Side-chain swaps in a minibinder against a bacteriocin immunity protein

The target was a bacterial bacteriocin immunity protein, modelled with this sequence: MKNNKFFNKILELTETALATPEIKKDKNLCEILEKVKDSAAKGEFYYDYKKEFQPAISGFTIRNGFSTPKVLLELLAEVKTPKAWSGL

Its binding site lay across helices and adjoining loops in the latter part of the chain. The starting binder, 89 residues long, faced the site with its β-strands: MRVRPLFSEGNFMQFLFATNVRGEELYLVVYYDKNKRKYDIYYYDEETNEFYKVKKSFRAKGILVSDKEFRRIKRRIKRKVRRYIKKEQ

Predicted complex (target, then binder):
């Protein structure tokens, strides 16, 4: 029940991001977004054990003229990374 | 120095900073814990697409960012983060 709404939200955000022209050009970010989308499609939480999600968005932002599309900020808020790993 | 807030939830915040050091544009990712008032700063290596935690001097784009230069950068980061937090209140 609660998880279905969450996974549908993630699916919507990842599909929007993958349809965004500047994001489509970034193969590294698109690969990560596909993994997040695939996990949500299976009803599974995406856990960023390889610490690749946040770096992909940061790297994209740098290459995109220091500009972050809103959909990626929304994904950062919804798809949580283990904070202990980002702080260590 | 330019700042881009990337994440803010609860007591944890994340910022992307662009700063110039001796003509080189360097990108830093900053995690801030409001409870501990603690900053964790990472240098983004554009060539390897990797992040390195920095506490002192560090190498970037073929130059050595000295301990003095890093302390100045950190001071500017703290000022901008505190200003951002103040605007949220």
């Amino acid at each position: 029940m609660k998880n279905n709404k969450f996974f549908n939200k993630i699916l919507e955000l990842t599909e929007t991001a993958l349809a965004t022209p500047e994001i489509k050009k970034d193969k590294n970010l698109c690969e990560i977004l596909e993994k997040v989308k695939d996990s949500a499609a299976k009803g599974e939480f995406y856990y960023d054990y390889k610490k690749e999600f946040q770096p992909a968005i940061s790297g994209f932002t740098i290459r995109n003229g220091f500009s972050t599309p809103k959909v990626l900020l929304e994904l950062l808020a919804e798809v949580k990374t283990p904070k202990a790993w980002s702080g260590l | 120095m330019r700042v881009r807030p990337l994440f803010s939830e609860g007591n944890f915040m994340q910022f992307l900073f662009a700063t110039n050091v001796r003509g080189e544009e360097l990108y830093l990712v900053v995690y801030y814990d409001k409870n501990k008032r603690k900053y964790d700063i990472y240098y983004y290596d554009e060539e390897t697409n990797e992040f390195y935690k920095v506490k002192k001097s560090f190498r970037a784009k073929g130059i050595l960012v000295s301990d003095k230069e890093f302390r100045r950068i950190k001071r500017r980061i703290k000022r901008k983060v505190r200003r951002y937090i103040k605007k949220e209140q």

Binder residues named here are numbered 53 or below, and target residues 54 or above. Initially, binder R2, R4, L16, A18 and Y27 surrounded target F66, F7 lay against L76 and A77, and Y31, Y44 and F51 lined the target helix spanning Q54 to R63. All structures and binding effects, however plausible, were computed rather than measured. Each mutant was compared with the parent sequence, the best design up to that point.

(1) R4L/D33N was predicted to improve binding. On strand 1, leucine gave up arginine's hydrogen bond to the target F66 backbone but still packed against that residue, plausibly a good nonpolar match for its ring. On strand 3, N33 grazed target S86, whereas D33 had lacked a stable partner. This mutant became the parent sequence.

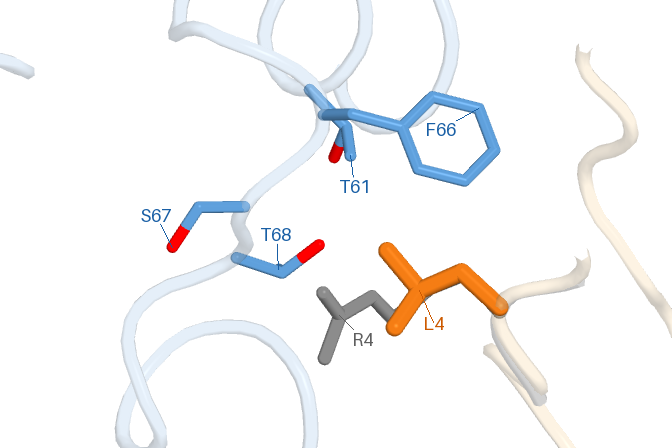
R4L near target T61, F66, S67 and T68, with the old side chain gray, the new one orange and target residues blue. Each close-up shows one of several predicted models, with close polar atoms joined by dashes; some don't hold up in repeat predictions, and the text doesn't count them.

(2) F12L/N49M was predicted to leave binding essentially unchanged. On strand 2, L12 lost the phenylalanine's contacts with target W85 and S86. On strand 5, M49 replaced a hydrogen bond to target R63 with packing. Either both changes mattered little or they offset each other, and neither was kept.

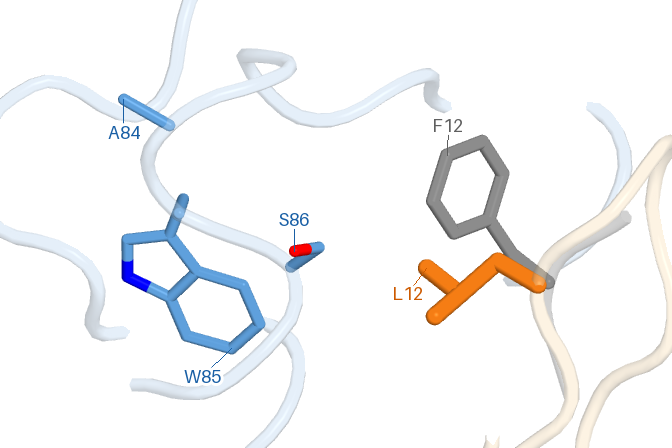
F12L with target A84, W85 and S86.

(3) Q14L/N33H was computed to be favorable. Position 14, on strand 2, traded a hydrogen bond to target S58 for packing against Q54, while H33 rested more fully on S86 than asparagine had. The added packing may have outweighed a polar bond that water could also supply. Both swaps were carried forward.

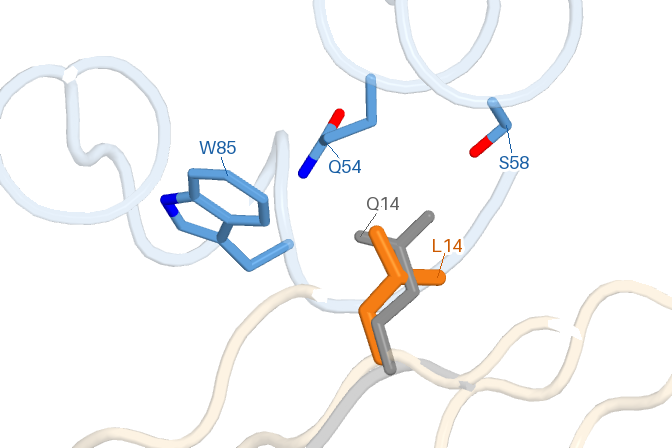
Q14L with target Q54, S58 and W85.

(4) For F12L/F17L, the predicted effect was strongly negative. L12 lost contact with target S86, and the binder adopted a different pose, in which position 17 of strand 2 brushed L88 instead of F66. The earlier tolerance of F12L pointed toward F17L, although the differing backgrounds left that uncertain.

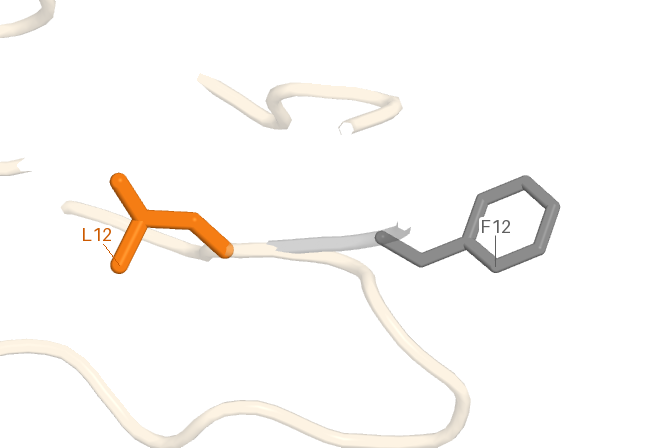
F12L, with the old binder laid onto the new pose and no target residue near enough to draw.

(5) L4Y/Y44V was predicted to impair binding severely. In the parent sequence, L4 met target F66, while Y44 on strand 4 covered G59 and I62 and hydrogen-bonded to R63. The mutant could not be placed reliably, so its contacts were unknown. Valine lacks tyrosine's reach and hydroxyl, but crowding at position 4 may also have contributed.

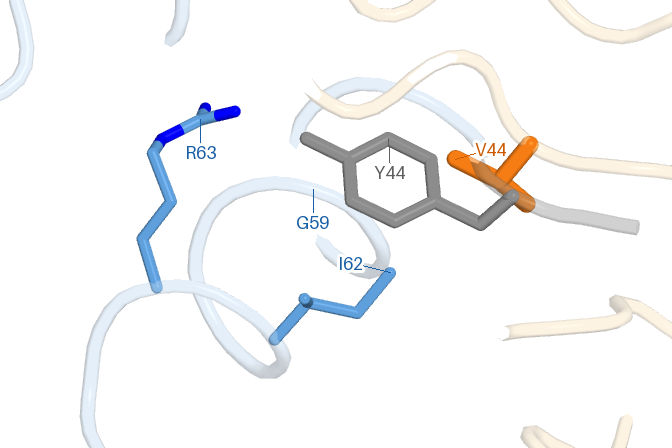
Y44V with target G59, I62 and R63.

(6) V3L/Y42L was computed to be highly unfavorable. V3 on strand 1 had only skimmed target F66, whereas Y42 on strand 4 had packed against L88 and hydrogen-bonded to its backbone. No dependable binding mode emerged. Leucine's inability to form that side-chain bond was one possible cause.

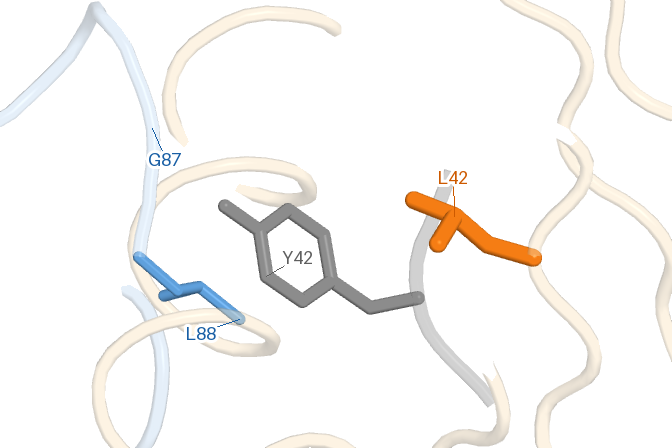
Y42L with target G87 and L88, the mutant laid onto the earlier design's pose.

(7) The predicted effect of L4K/H33D was strongly negative. K4 still lay against target F66, but D33 lost histidine's contact with S86. Binder F12 and Y31 also came away from S86 and G87, respectively, despite some new packing elsewhere. Both swaps restored charges like those of the starting binder, which may have been costly to shield from water.

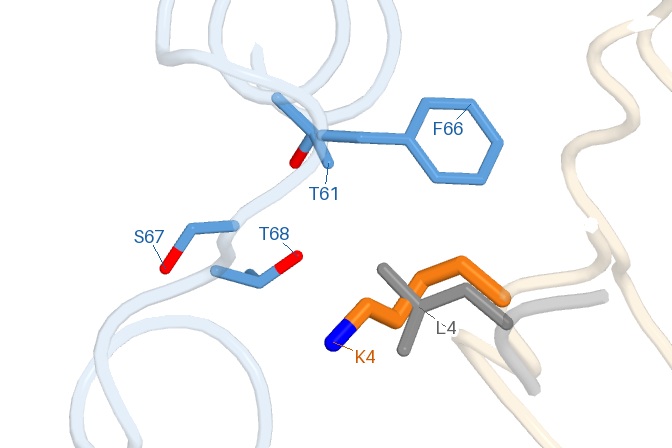
L4K with target T61, F66, S67 and T68.

(8) L14Y/Y42R was predicted to impair binding. Y14 kept the contact with target Q54 and added a hydrogen bond to S58, but R42 lost both of tyrosine's interactions with L88. The salt bridge from binder E9 to target K80 also disappeared. These losses apparently outweighed the new bond, and the parent sequence was retained.

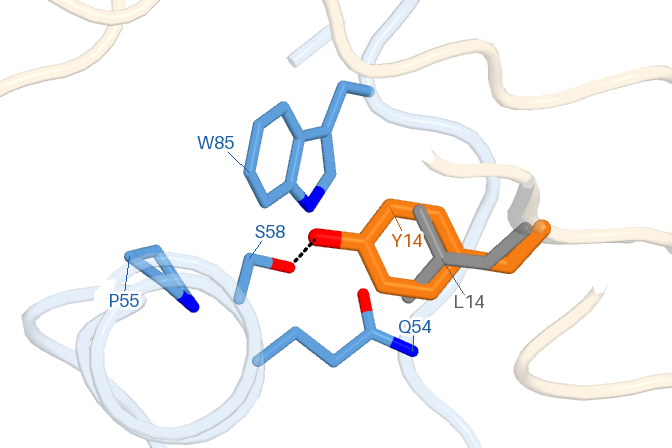
L14Y with target Q54, P55, S58 and W85.

(9) V3D/Y31M was computed to be very unfavorable. Y31 on strand 3 had spanned the target's tail from W85 to L88, and V3 had lightly touched F66. The mutant gave no trustworthy placement. Flexible methionine may have been a poor substitute for the broad ring, and aspartate may have weakened strand 1.

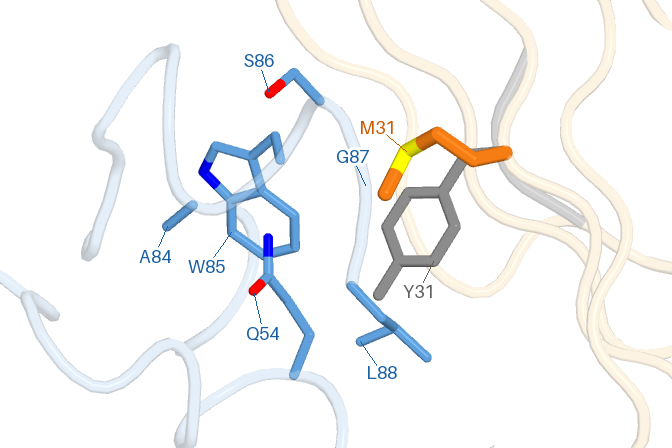
Y31M with target Q54 and A84 through L88, the mutant laid onto the earlier design's pose.

(10) For F12I/V29L, the predicted effect was positive. I12 preserved the contact with target S86, and L29 on strand 3 settled against S58, which valine had scarcely reached. Binder L16 gained contact with I62, and Y31 both packed against and hydrogen-bonded to Q54. The longer leucine plausibly filled space over the helix. Both swaps entered the parent sequence.

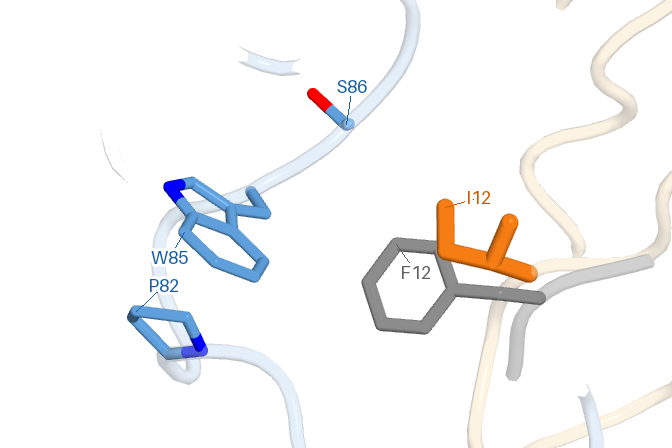
F12I with target P82, W85 and S86.

(11) I12F/H33N/D40A was predicted to improve binding greatly. Positions 12 and 33 both left target S86: F12 met W85, and N33 packed against L88 and hydrogen-bonded to its backbone. On strand 4, A40 grazed L88 where D40 had made no lasting contact, and K38 gained a bond to the G87 backbone, although Y31 lost its bond to Q54. Removing an acid near the target's terminal carboxylate may have helped, but no swap was isolated. All three were kept.

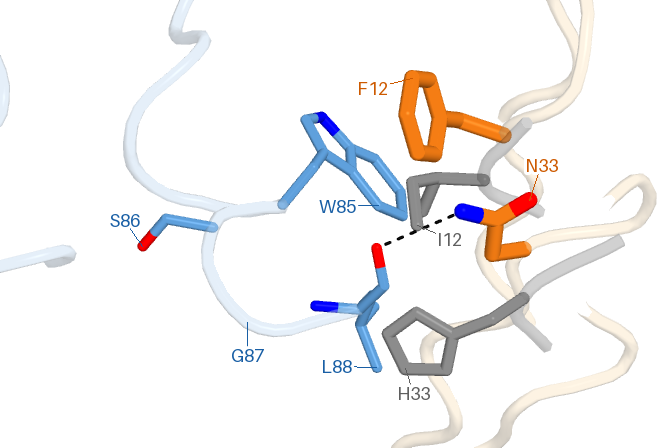
H33N and I12F with target W85, S86, G87 and L88.

(12) L14R/F51V was computed to be strongly unfavorable. R14 hydrogen-bonded to target Q54 instead of packing against it. On strand 5, F51 had covered P55, S58, G59 and I62, but valine reached only P55. Binder F7 and F12 also lost W85, suggesting that reduced nonpolar coverage was costly.

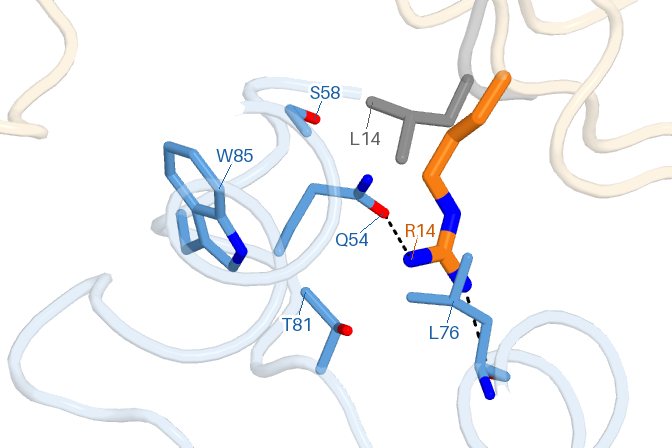
L14R with target Q54, S58, L76, T81 and W85.

(13) L6I/Y27F was predicted to impair binding sharply. On strand 1, I6 remained at the fringe of target T68, L73 and L76, brushing T61 instead of S58. On strand 3, F27 retained tyrosine's packing against I62 and F66. The contacts did not explain so large an effect.

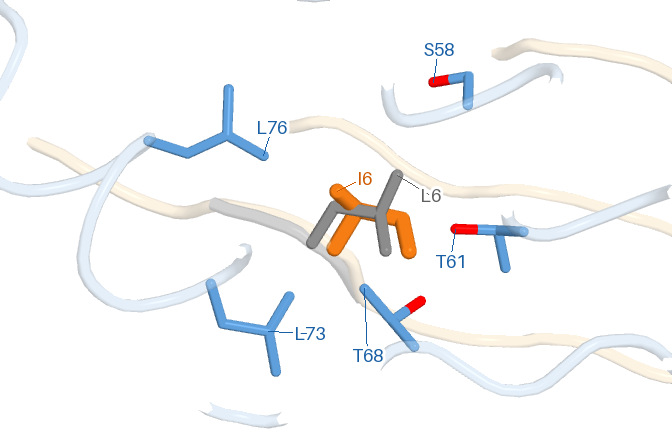
L6I with target S58, T61, T68, L73 and L76.

(14) M13Q/L29S had a strongly negative predicted effect. Q13 on strand 2 lost a glancing contact with target W85, and S29 no longer reached S58. Binder N33 and K38 also lost their hydrogen bonds to the tail. Replacing nonpolar side chains with polar ones may have loosened the sheet's fit.

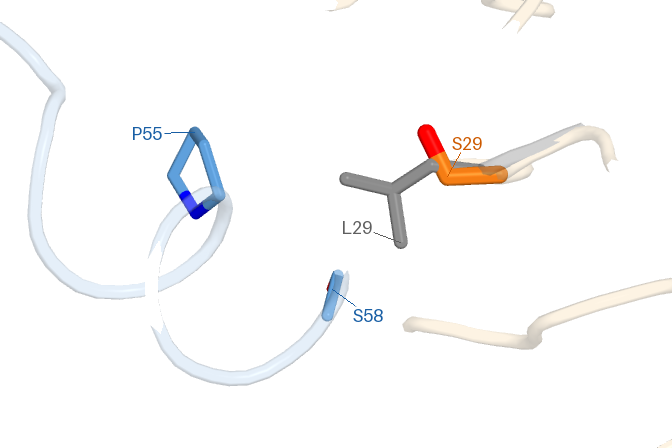
L29S with target P55 and S58.

(15) N33D/K53R was computed to be highly unfavorable. D33 kept only a faint contact with target L88, and binder K38 lost its bond to G87. R53 on strand 5 brushed G87, where lysine had had no stable partner. Aspartate lacks asparagine's donor group and may have been repelled by the target's terminus, consistent with mutants 1 and 7.

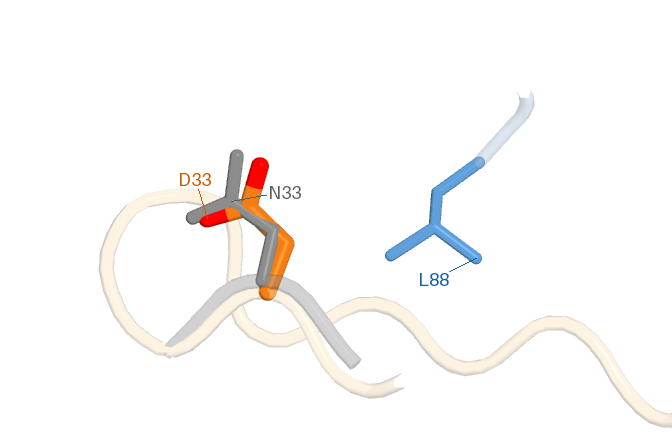
N33D with target L88.

(16) L16M/F51N was predicted to impair binding greatly. On strand 2, M16 kept leucine's contacts with target T61, I62 and F66 and added S58. N51, however, only skimmed the helix that phenylalanine had covered, and binder L14 and L29 lost their packing there. As in mutant 12, removal of the ring was a likely contributor.

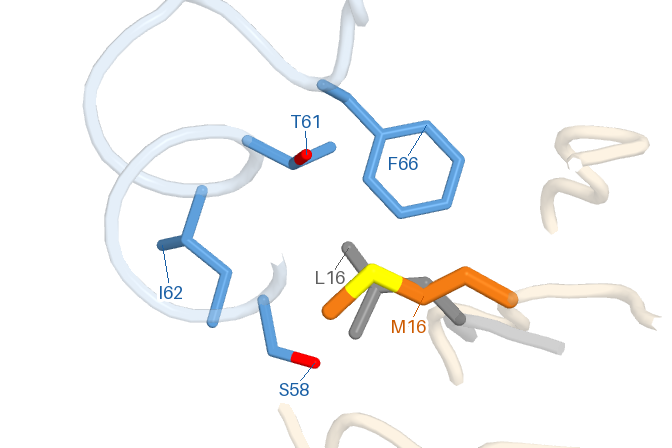
L16M with target S58, T61, I62 and F66.

(17) The predicted effect of F12R/L29G was strongly negative. R12 left target W85 and merely grazed L88, while G29 had no side chain to offer S58. Binder F7 also lost A77 and W85. Lost packing and glycine's flexibility within a strand could both have mattered, and the parent sequence stood.

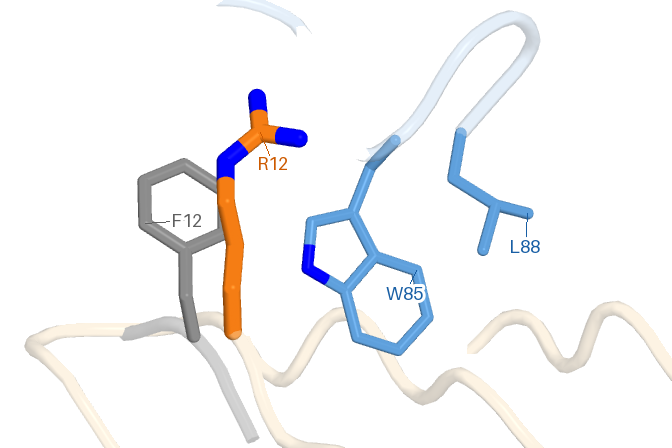
F12R with target W85 and L88.

Mutant 11 was the best design overall and was predicted to bind far better than the start. Its net swaps were R4L/Q14L/V29L/D33N/D40A, giving this sequence: MRVLPLFSEGNFMLFLFATNVRGEELYLLVYYNKNKRKYAIYYYDEETNEFYKVKKSFRAKGILVSDKEFRRIKRRIKRKVRRYIKKEQ

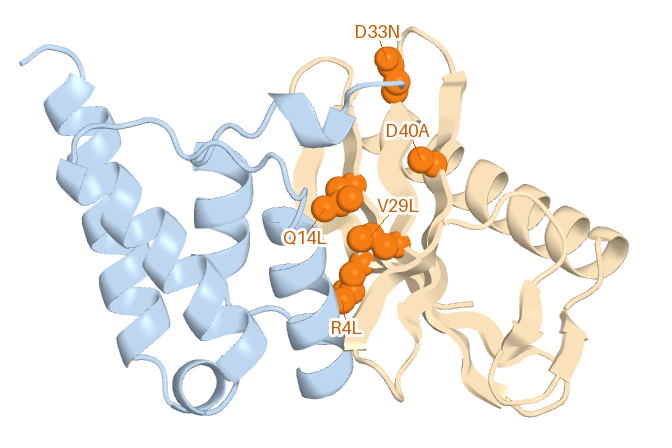
The final complex, with the target pale blue, the binder pale orange and side chains that differ from the start shown as orange spheres.

The predictions favored a largely nonpolar binder sheet with a few well-placed polar groups, although the combined swaps left individual preferences as inferences. Around target F66 and I62, the favored binder presented L4, L16, A18 and Y27. Along the helix from Q54 to R63, it used leucines at 14 and 29 and aromatic rings at 44 and 51. The target's tail was best met by aromatic F7, F12 and Y31, hydrogen-bond donors N33, K36 and K38, and a small neutral residue at 40, while binder E9 paired with target K80 nearby. The predictions argued against charge at binder positions 4 and 14, aspartate at 33, a very small residue at 29, and removal of the rings at 31, 42, 44 or 51. Even conservative swaps at 6 and 27 were disfavored when made together.